Target, a zinc finger DksA/TraR C4-type domain-containing protein from Burkholderiales: MRSLLRHRLDDLERRLLDMSQTIDVLLRESAGDSASGWTARDSVPRSRTVETALSEVRTALARFEDGSYGLCGTCGAPIEPERLASRPQVLRCRFCEQQG

Starting nanobody, numbered sequentially rather than by an antibody scheme: QVQLQESGGGLVQAGGSLRLSCAASGSISDISFMGWYRQAPGKQREFVAISDDDGSIYAGSVKGRFTISRDNAKNTVYLQMNSLEPEDTAVYYCNVKTLEGDYWGQGTQVTVSA

Folding the sequences together gives this model.
């Protein structure tokens, strides 16, 4: 189970990086301005949505390295198994996520 | 597994407006970009506009004239095309980019007469 979740996270990171590169190509080939909500970083505009998702995945991967994967980042309780099964990158339990 | 339904194409005089719609059904991941490409006869397909939840990108040739928008509740992307020119004549294709792959509509013809 946990090694399957690790592999899913690795694959998700790769897909998010590929998507980010696709958007970068479109931005470089366009003659127009970026829309609001997308940011430039090191002269390469990026989607905030993709950047946030990538950060979430990388944090989950880091938790595999330090042994804390599956624990809520806010309260320390185990994250619901069904949440991890559907979204292995989730970092907080349902309770803490609802608190905002 | 994503199905795309395009509508709104047609014939319009130069200076006129059209609004294209594309409804997506099936499984769409939380991360997706919905947009439009177009292909004129004898030319390569070219990018028109793309959007996610945060923003949008436009090709330089349509900037200021075209506006892309999304209705996430309906999984629908729209392209409002104003100040149309004969050079905008093309088949317009809906495109949805997801983490699982790219999906394309069948295309809708837009014809702008002088």
């Amino acid at each position: 189970m946990r090694s399957l979740l690790r592999h899913r996270l690795d694959d998700l990171e790769r897909r998010l990086l590929d998507m980010s590169q696709t958007i970068d190509v479109l931005l470089r080939e366009s003659a127009g301005d970026s829309a609001s909500g997308w940011t430039a970083r090191d002269s390469v505009p990026r989607s905030r949505t993709v950047e946030t998702a990538l950060s979430e995945v990388r944090t989950a991967l880091a938790r595999f390295e330090d042994g804390s994967y599956g624990l809520c980042g806010t309260c320390g309780a185990p994250i619901e198994p069904e949440r991890l099964a559907s979204r292995p990158q989730v970092l907080r339990c349902r309770f803490c996520e609802q608190q905002g | 597994q994503v199905q795309l339904q395009e509508s709104g194409g047609g014939l319009v005089q130069a200076g006129g407006s059209l609004r294209l719609s594309c409804a997506a059904s099936g499984s769409i991941s939380d991360i997706s970009f919905m947009g439009w490409y177009r292909q004129a006869p004898g030319k390569q397909r070219e990018f028109v506009a793309i959007s996610d939840d945060d923003g949008s990108i436009y090709a330089g040739s349509v900037k200021g004239r075209f506006t892309i928008s999304r209705d996430n509740a309906k999984n629908t992307v729209y392209l409002q095309m104003n100040s149309l020119e004969p050079e905008d004549t093309a088949v317009y294709y809906c495109n949805v980019k997801t983490l699982e792959g790219d999906y394309w509509g069948q295309g809708t013809q837009v014809t702008v007469s002088a």

Every structure and binding outcome here is computed, not measured.

## Mutant 1

In Asp52Asn+Tyr58Leu+Glu100Arg, the binder's Asp52 (CDR2) starts out hydrogen-bonded to target Trp38 and Ser47, while Tyr58 (CDR2) and Glu100 (CDR3) only graze the target. With these mutations, the complex is predicted to be about as stable as before, so the starting design remains the running best. Asn52 keeps the hydrogen bonds, suggesting they need no charge. Leu58 adds backbone bonding to target Ser34, but binder Leu99 loses target Arg15 and Met19.

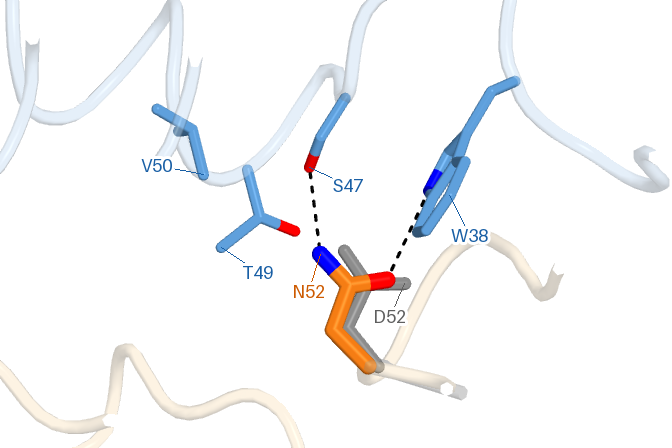
Asp52Asn near target Trp38 and Ser47, with the old side chain gray, the new one orange and target residues blue. Each close-up shows one of several predicted models, with close polar atoms joined by dashes; the text follows the consensus of the predictions, so the two can differ.

## Mutant 2

Asp54Gly+Ser56Thr+Tyr58Glu alters CDR2, where Asp54 touches target Arg48 and hydrogen-bonds to Thr49; the other positions are peripheral. The variant is predicted to bind about as well as the running best, which stays. None of the new residues makes steady contact, so Asp54's bonds seem dispensable.

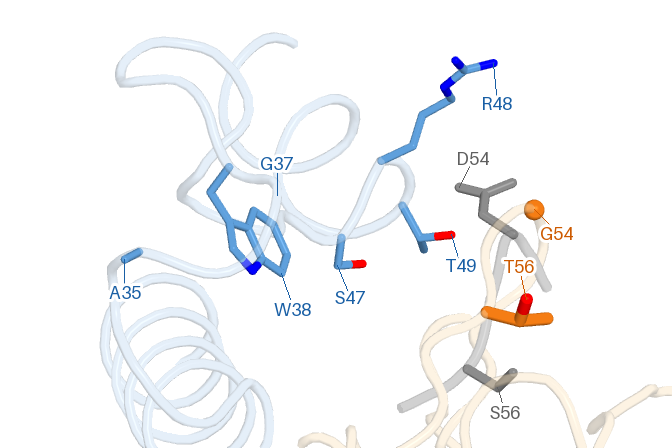
Asp54Gly and Ser56Thr near target Trp38, Arg48 and Thr49.

## Mutant 3

Ile31Phe+Ile57Leu+Leu99Ile changes a hydrophobic residue in each CDR. Ile31 touches target Met19 and Ala53, Ile57 touches Leu27 and Trp38, and Leu99 touches Arg15, Leu16 and Met19. The predicted consequence is a loss of affinity, and the mutant is dropped. Phe31 and Ile99 find other partners but leave target Met19, while Leu57 trades Trp38 for Leu26. Poorer coverage of the greasy methionine may contribute.

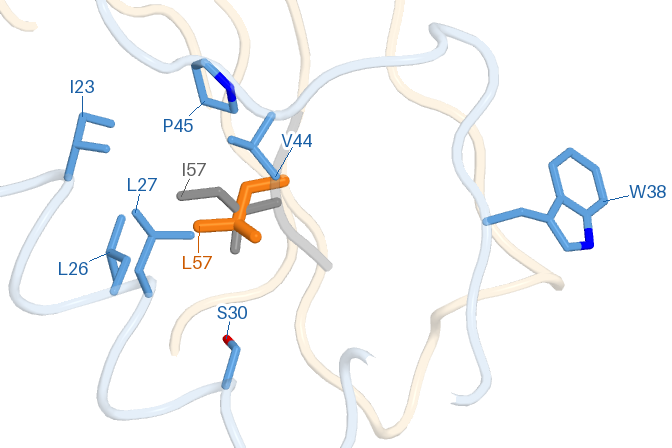
Ile57Leu near target Leu26, Leu27 and Trp38.

## Mutant 4

Phe33Tyr+Ser56Gly+Ala59Gly adds a hydroxyl to CDR1's Phe33, which lies against target Met19, Ile23, Trp38, Ser47 and Val50, and trims marginal CDR2 residues. The variant roughly keeps its predicted affinity and is not adopted. The binder shifts: Tyr33 retains Met19, Ile23 and Val50 and bonds to the target's Arg46 backbone, while binder Asp54 releases Thr49. Gains and losses may cancel.

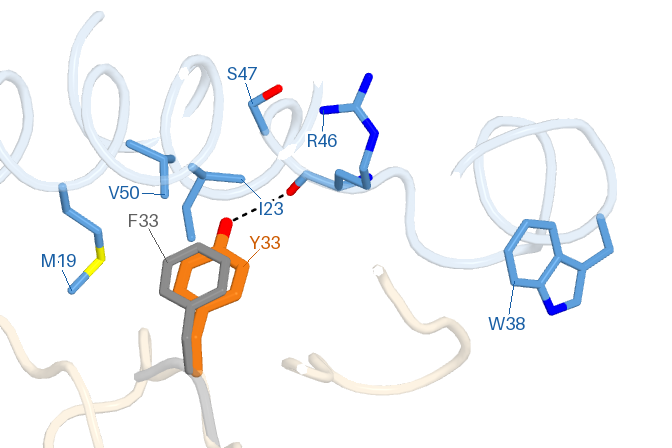
Phe33Tyr near target Met19, Ile23, Arg46 and Val50.

## Mutant 5

Phe33Val+Lys97Gly+Thr98Met shrinks Phe33 and removes CDR3's Lys97 side chain, which rests on target Thr22; Thr98 only brushes Met19. Together they lower predicted affinity sharply and are discarded. No reliable binding arrangement emerges, plausibly because too little bulk remains against the target helix.

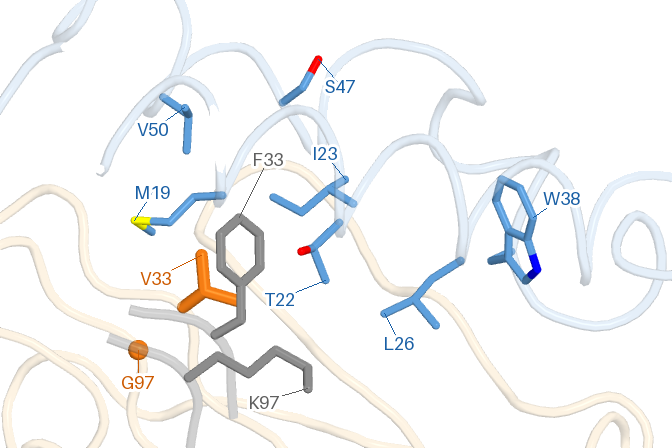
Phe33Val and Lys97Gly with target Met19, Thr22 and Ile23.

## Mutant 6

Asp30Ser+Tyr58Thr+Leu99Asp replaces CDR1's Asp30, salt-bridged to target Arg87, along with peripheral Tyr58 and hydrophobic Leu99. If the binder acquires these mutations, the complex is expected to be less stable, so they are left behind. The binder shifts, the salt bridge disappears, and Asp99 sits against target Leu12 and Leu16. A charge among leucines is probably costly.

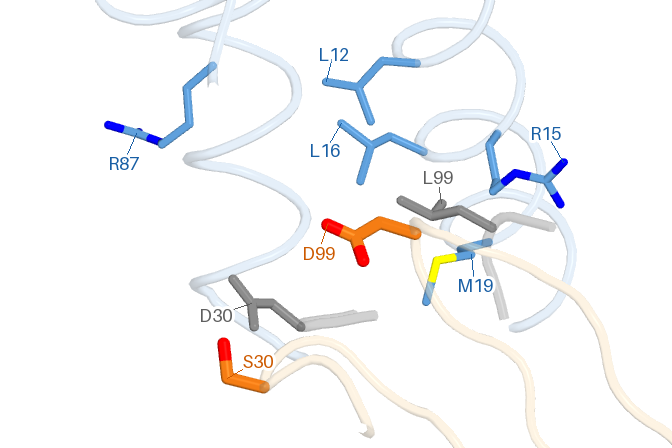
Leu99Asp and Asp30Ser with target Leu12, Leu16 and Arg87.

## Mutant 7

Phe33Val+Asp52Glu+Leu99Asp revisits the hydrophobic contacts of Phe33 and Leu99 and lengthens Asp52, the partner of target Trp38 and Ser47. This variant is a worse predicted binder than the running best and is rejected. Its placement is uncertain, though losing nonpolar surface around target Met19 is a reasonable suspect.

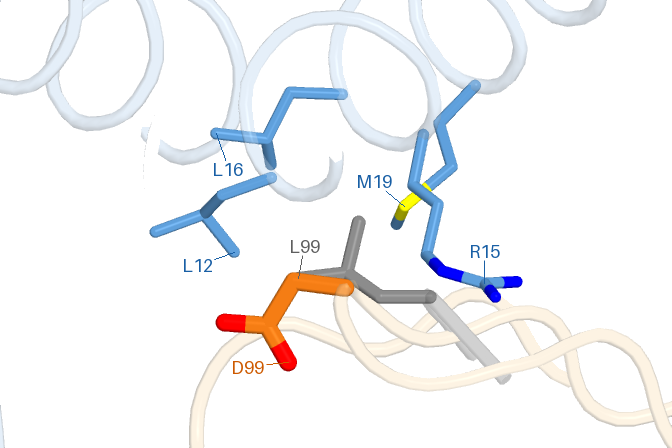
Leu99Asp with target Leu12, Arg15, Leu16 and Met19.

## Mutant 8

Ile50Val+Gly55Leu+Leu99Pro changes CDR2's Ile50, which touches target Leu26, and Gly55, which skims Ser36 and Trp38, plus Leu99 on the target helix. The computed result is a large loss of affinity, and nothing is kept. The model cannot place the binder convincingly. Replacing flexible glycine or introducing rigid proline could distort the loops.

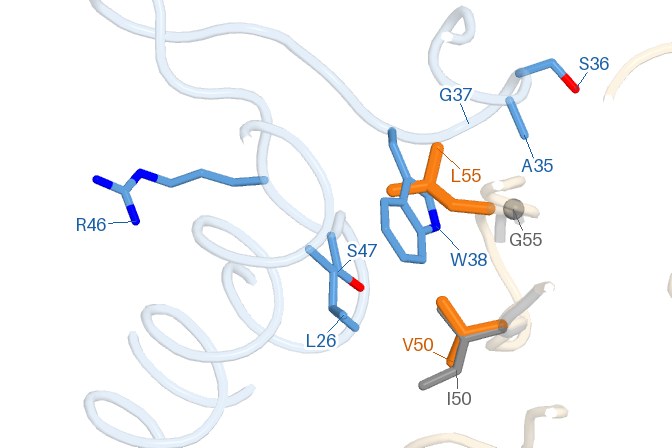
Gly55Leu and Ile50Val laid onto the earlier design's pose, near target Leu26, Ser36 and Trp38.

## Mutant 9

Ile31Thr+Phe33Leu+Asp52Tyr changes Ile31 and Phe33, both against target Met19, and Asp52, bonded to Trp38 and Ser47. The variant gains greatly in predicted affinity and becomes the running best. The binder shifts, with Thr31 on target Val50 and Leu33 on Met19, Thr22 and Ile23. Tyr52 contacts Ile23 and Ser47 and hydrogen-bonds to the Pro45 backbone. Binder Asp53 now bonds to target Ser47 and the Arg48 backbone, while Asp54 releases Thr49. A smaller residue at 33 may make room for the ring at 52, but no mutation is tested alone.

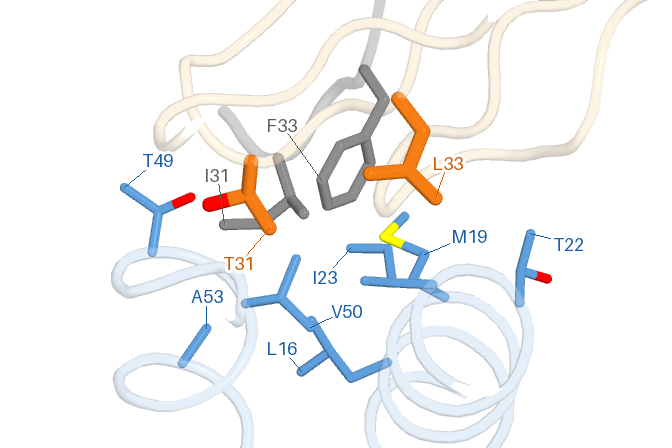
Phe33Leu and Ile31Thr near target Met19, Thr22, Ile23 and Val50.

## Mutant 10

Leu33Pro+Asp53Trp+Thr98Ile replaces helix-facing Leu33, marginal Thr98, and CDR2's Asp53, which hydrogen-bonds to target Ser47, Arg48 and Thr49. These mutations cut predicted affinity steeply and are dropped. No trustworthy complex results. Tryptophan cannot accept hydrogen bonds as aspartate does, and proline may disturb CDR1.

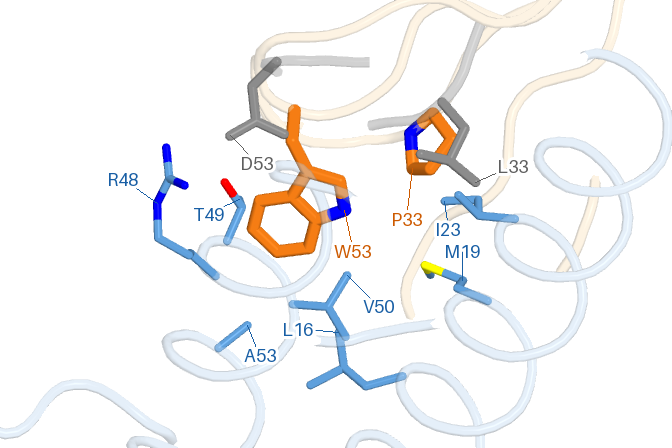
Asp53Trp and Leu33Pro with target Met19, Ile23, Arg48 and Thr49.

## Mutant 11

Ile50Val+Lys97Arg+Leu99Val makes conservative swaps. Ile50 touches target Leu26; Lys97 now salt-bridges to Asp18 and lies along Met19 and Thr22; Leu99 meets Leu12 and Leu16, its backbone bonding to Arg15. The resulting complex is predicted to be far less stable, so the running best stands. The valines keep their partners, but Arg97 retains only Thr22. Losing the salt bridge may matter, and a positive charge alone does not preserve it.

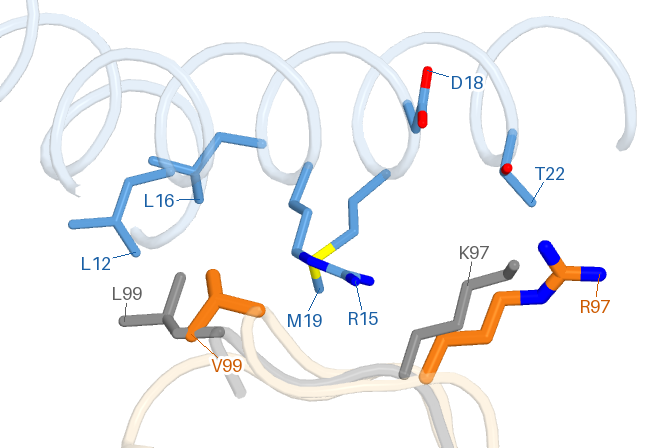
Leu99Val and Lys97Arg near target Leu16, Asp18, Met19 and Thr22.

## Mutant 12

Asp53Glu+Asp54Tyr+Leu99Met enlarges Asp53 and Asp54, which engage the target from Arg46 to Thr49, and swaps Leu99 beside Leu12 and Leu16. The variant is modelled as a worse binder than the running best and is set aside. Glu53 and Met99 keep their contacts and Tyr54 spreads across target Pro45 to Arg48, though binder Lys97 loses target Met19. The contacts do not clearly explain the decline.

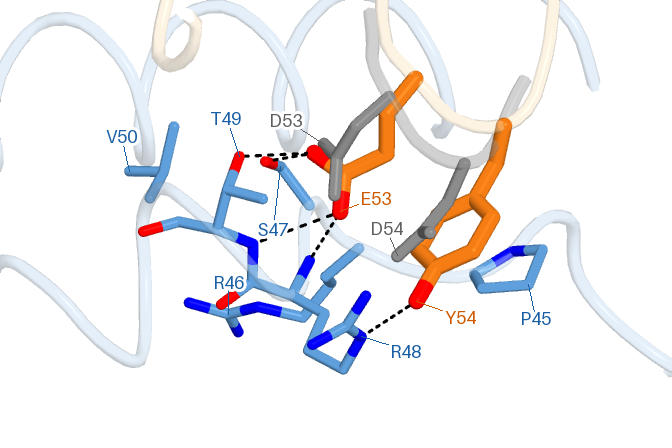
Asp53Glu and Asp54Tyr beside target Pro45 through Val50.

## Mutant 13

Ile57Thr+Lys97Asp+Leu99Val changes Ile57, which covers target Leu26 and Leu27, reverses the charge facing target Asp18, and shortens Leu99. The predicted effect is a large loss, and the mutant is discarded. Asp97 pairs with target Arg15 but abandons Asp18, Met19 and Thr22. Thr57 bonds to target Ser30 but loses Leu26, and binder Tyr52 and Asp54 lose their bonds to the target backbone. The new polar contacts apparently cannot compensate.

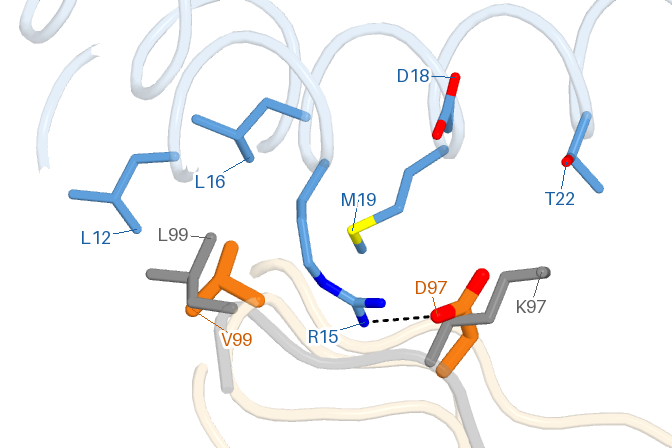
Leu99Val and Lys97Asp near target Arg15, Leu16, Asp18 and Met19.

## Mutant 14

Thr31Ser+Leu33Gly+Thr98Arg trims Thr31, on target Val50, and Leu33, on Met19, Thr22 and Ile23, while adding charge at marginal Thr98. The variant loses much of its predicted affinity and is not kept. No dependable binding mode appears; glycine probably leaves a hole against the target helix.

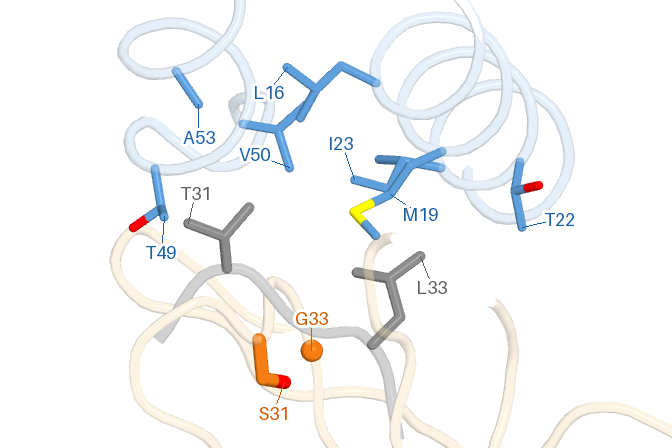
Thr31Ser and Leu33Gly with target Met19, Ile23 and Val50.

## Mutant 15

Thr31Ile+Asp54Gly+Lys97Trp changes Thr31 beside target Val50, Asp54 beside Arg46 and Arg48, and the salt-bridging Lys97. The combination lowers predicted affinity and is dropped. Ile31 contacts target Met19 and Thr49 instead, and Gly54 makes only glancing contact. Trp97 covers target Asp18, Met19 and Thr22 but cannot pair with the acid, a likely cost.

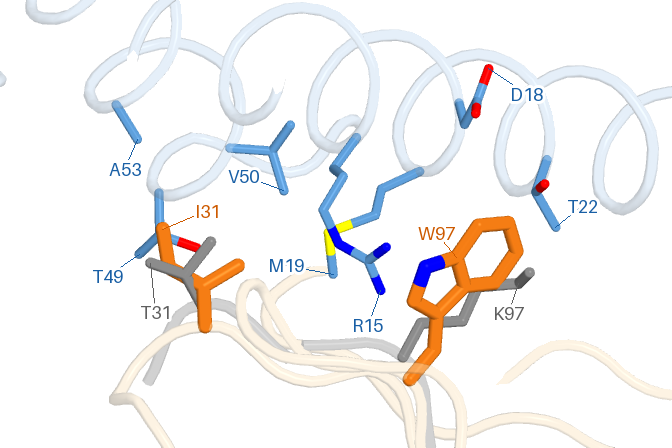
Thr31Ile and Lys97Trp near target Asp18, Met19, Thr49 and Val50.

## Mutant 16

In Ser32Asn+Asp54Gly+Asp102Asn, CDR1's Ser32 has no steady partner, Asp54 touches target Arg46 and bonds to the Arg48 backbone, and CDR3's Asp102 sits near the like-charged target Asp18. With these mutations, the complex is predicted to be more stable, giving a new running best. Neither asparagine makes steady contact, and Gly54 only skims the target. Relief of repulsion at 102 is a plausible cause, though not isolated.

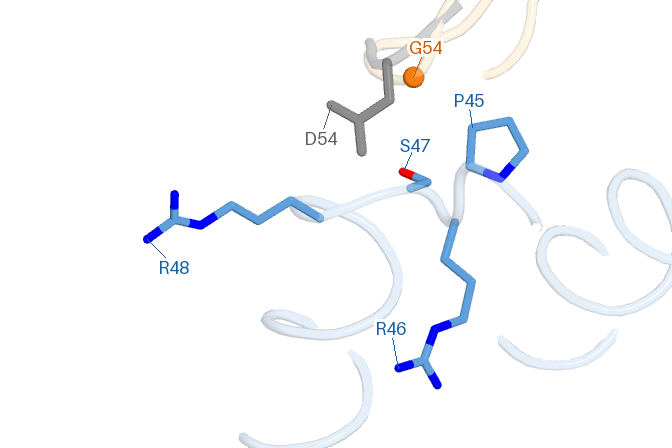
Asp54Gly near target Pro45, Arg46, Ser47 and Arg48.

## Mutant 17

Tyr52Ile+Leu99Ile+Glu100Met replaces Tyr52, which contacts target Ile23 and Ser47 and bonds to Pro45, plus Leu99 on the helix and peripheral Glu100. The variant is a far worse predicted binder than the running best and is rejected. Ile99 keeps its contacts and Met100 stays peripheral. Ile52 touches target Ile23 and Pro45 through Ser47 but loses the hydrogen bond, suggesting that tyrosine's ring and hydroxyl matter in this pose.

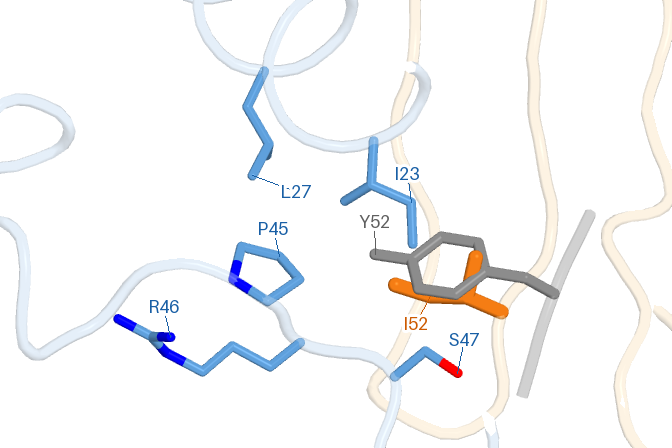
Tyr52Ile near target Ile23, Pro45, Arg46 and Ser47.

## What the target wants

The overall best is mutant 16, carrying Ile31Thr+Ser32Asn+Phe33Leu+Asp52Tyr+Asp54Gly+Asp102Asn and predicted to bind far better than the start: QVQLQESGGGLVQAGGSLRLSCAASGSISDTNLMGWYRQAPGKQREFVAISYDGGSIYAGSVKGRFTISRDNAKNTVYLQMNSLEPEDTAVYYCNVKTLEGNYWGQGTQVTVSA

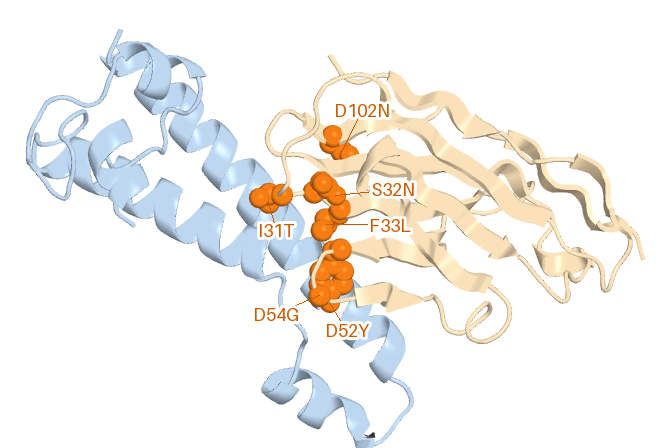
The final complex, target pale blue and binder pale orange, with side chains that differ from the start as orange spheres.

The predictions favor hydrophobic coverage of the target helix: binder Leu33 on Met19, Thr22 and Ile23, Leu99 on Leu12 and Leu16, and Phe47, Ile50 and Ile57 around Leu26 and Leu27. Binder Thr31 rests on target Val50.

They also favor well-placed polar groups: binder Tyr52 reaching the target's Pro45 backbone, Asp53 accepting hydrogen bonds from Ser47 to Thr49, and Lys97 pairing with Asp18. Binder position 54 needs no side chain, and a neutral residue seems preferable at 102.

Mutants with valine, glycine or proline at 33, or any replacement of Lys97 or Leu99, all fare worse in the predictions, so these changes are best avoided. Because the mutations come in groups, each preference remains an inference.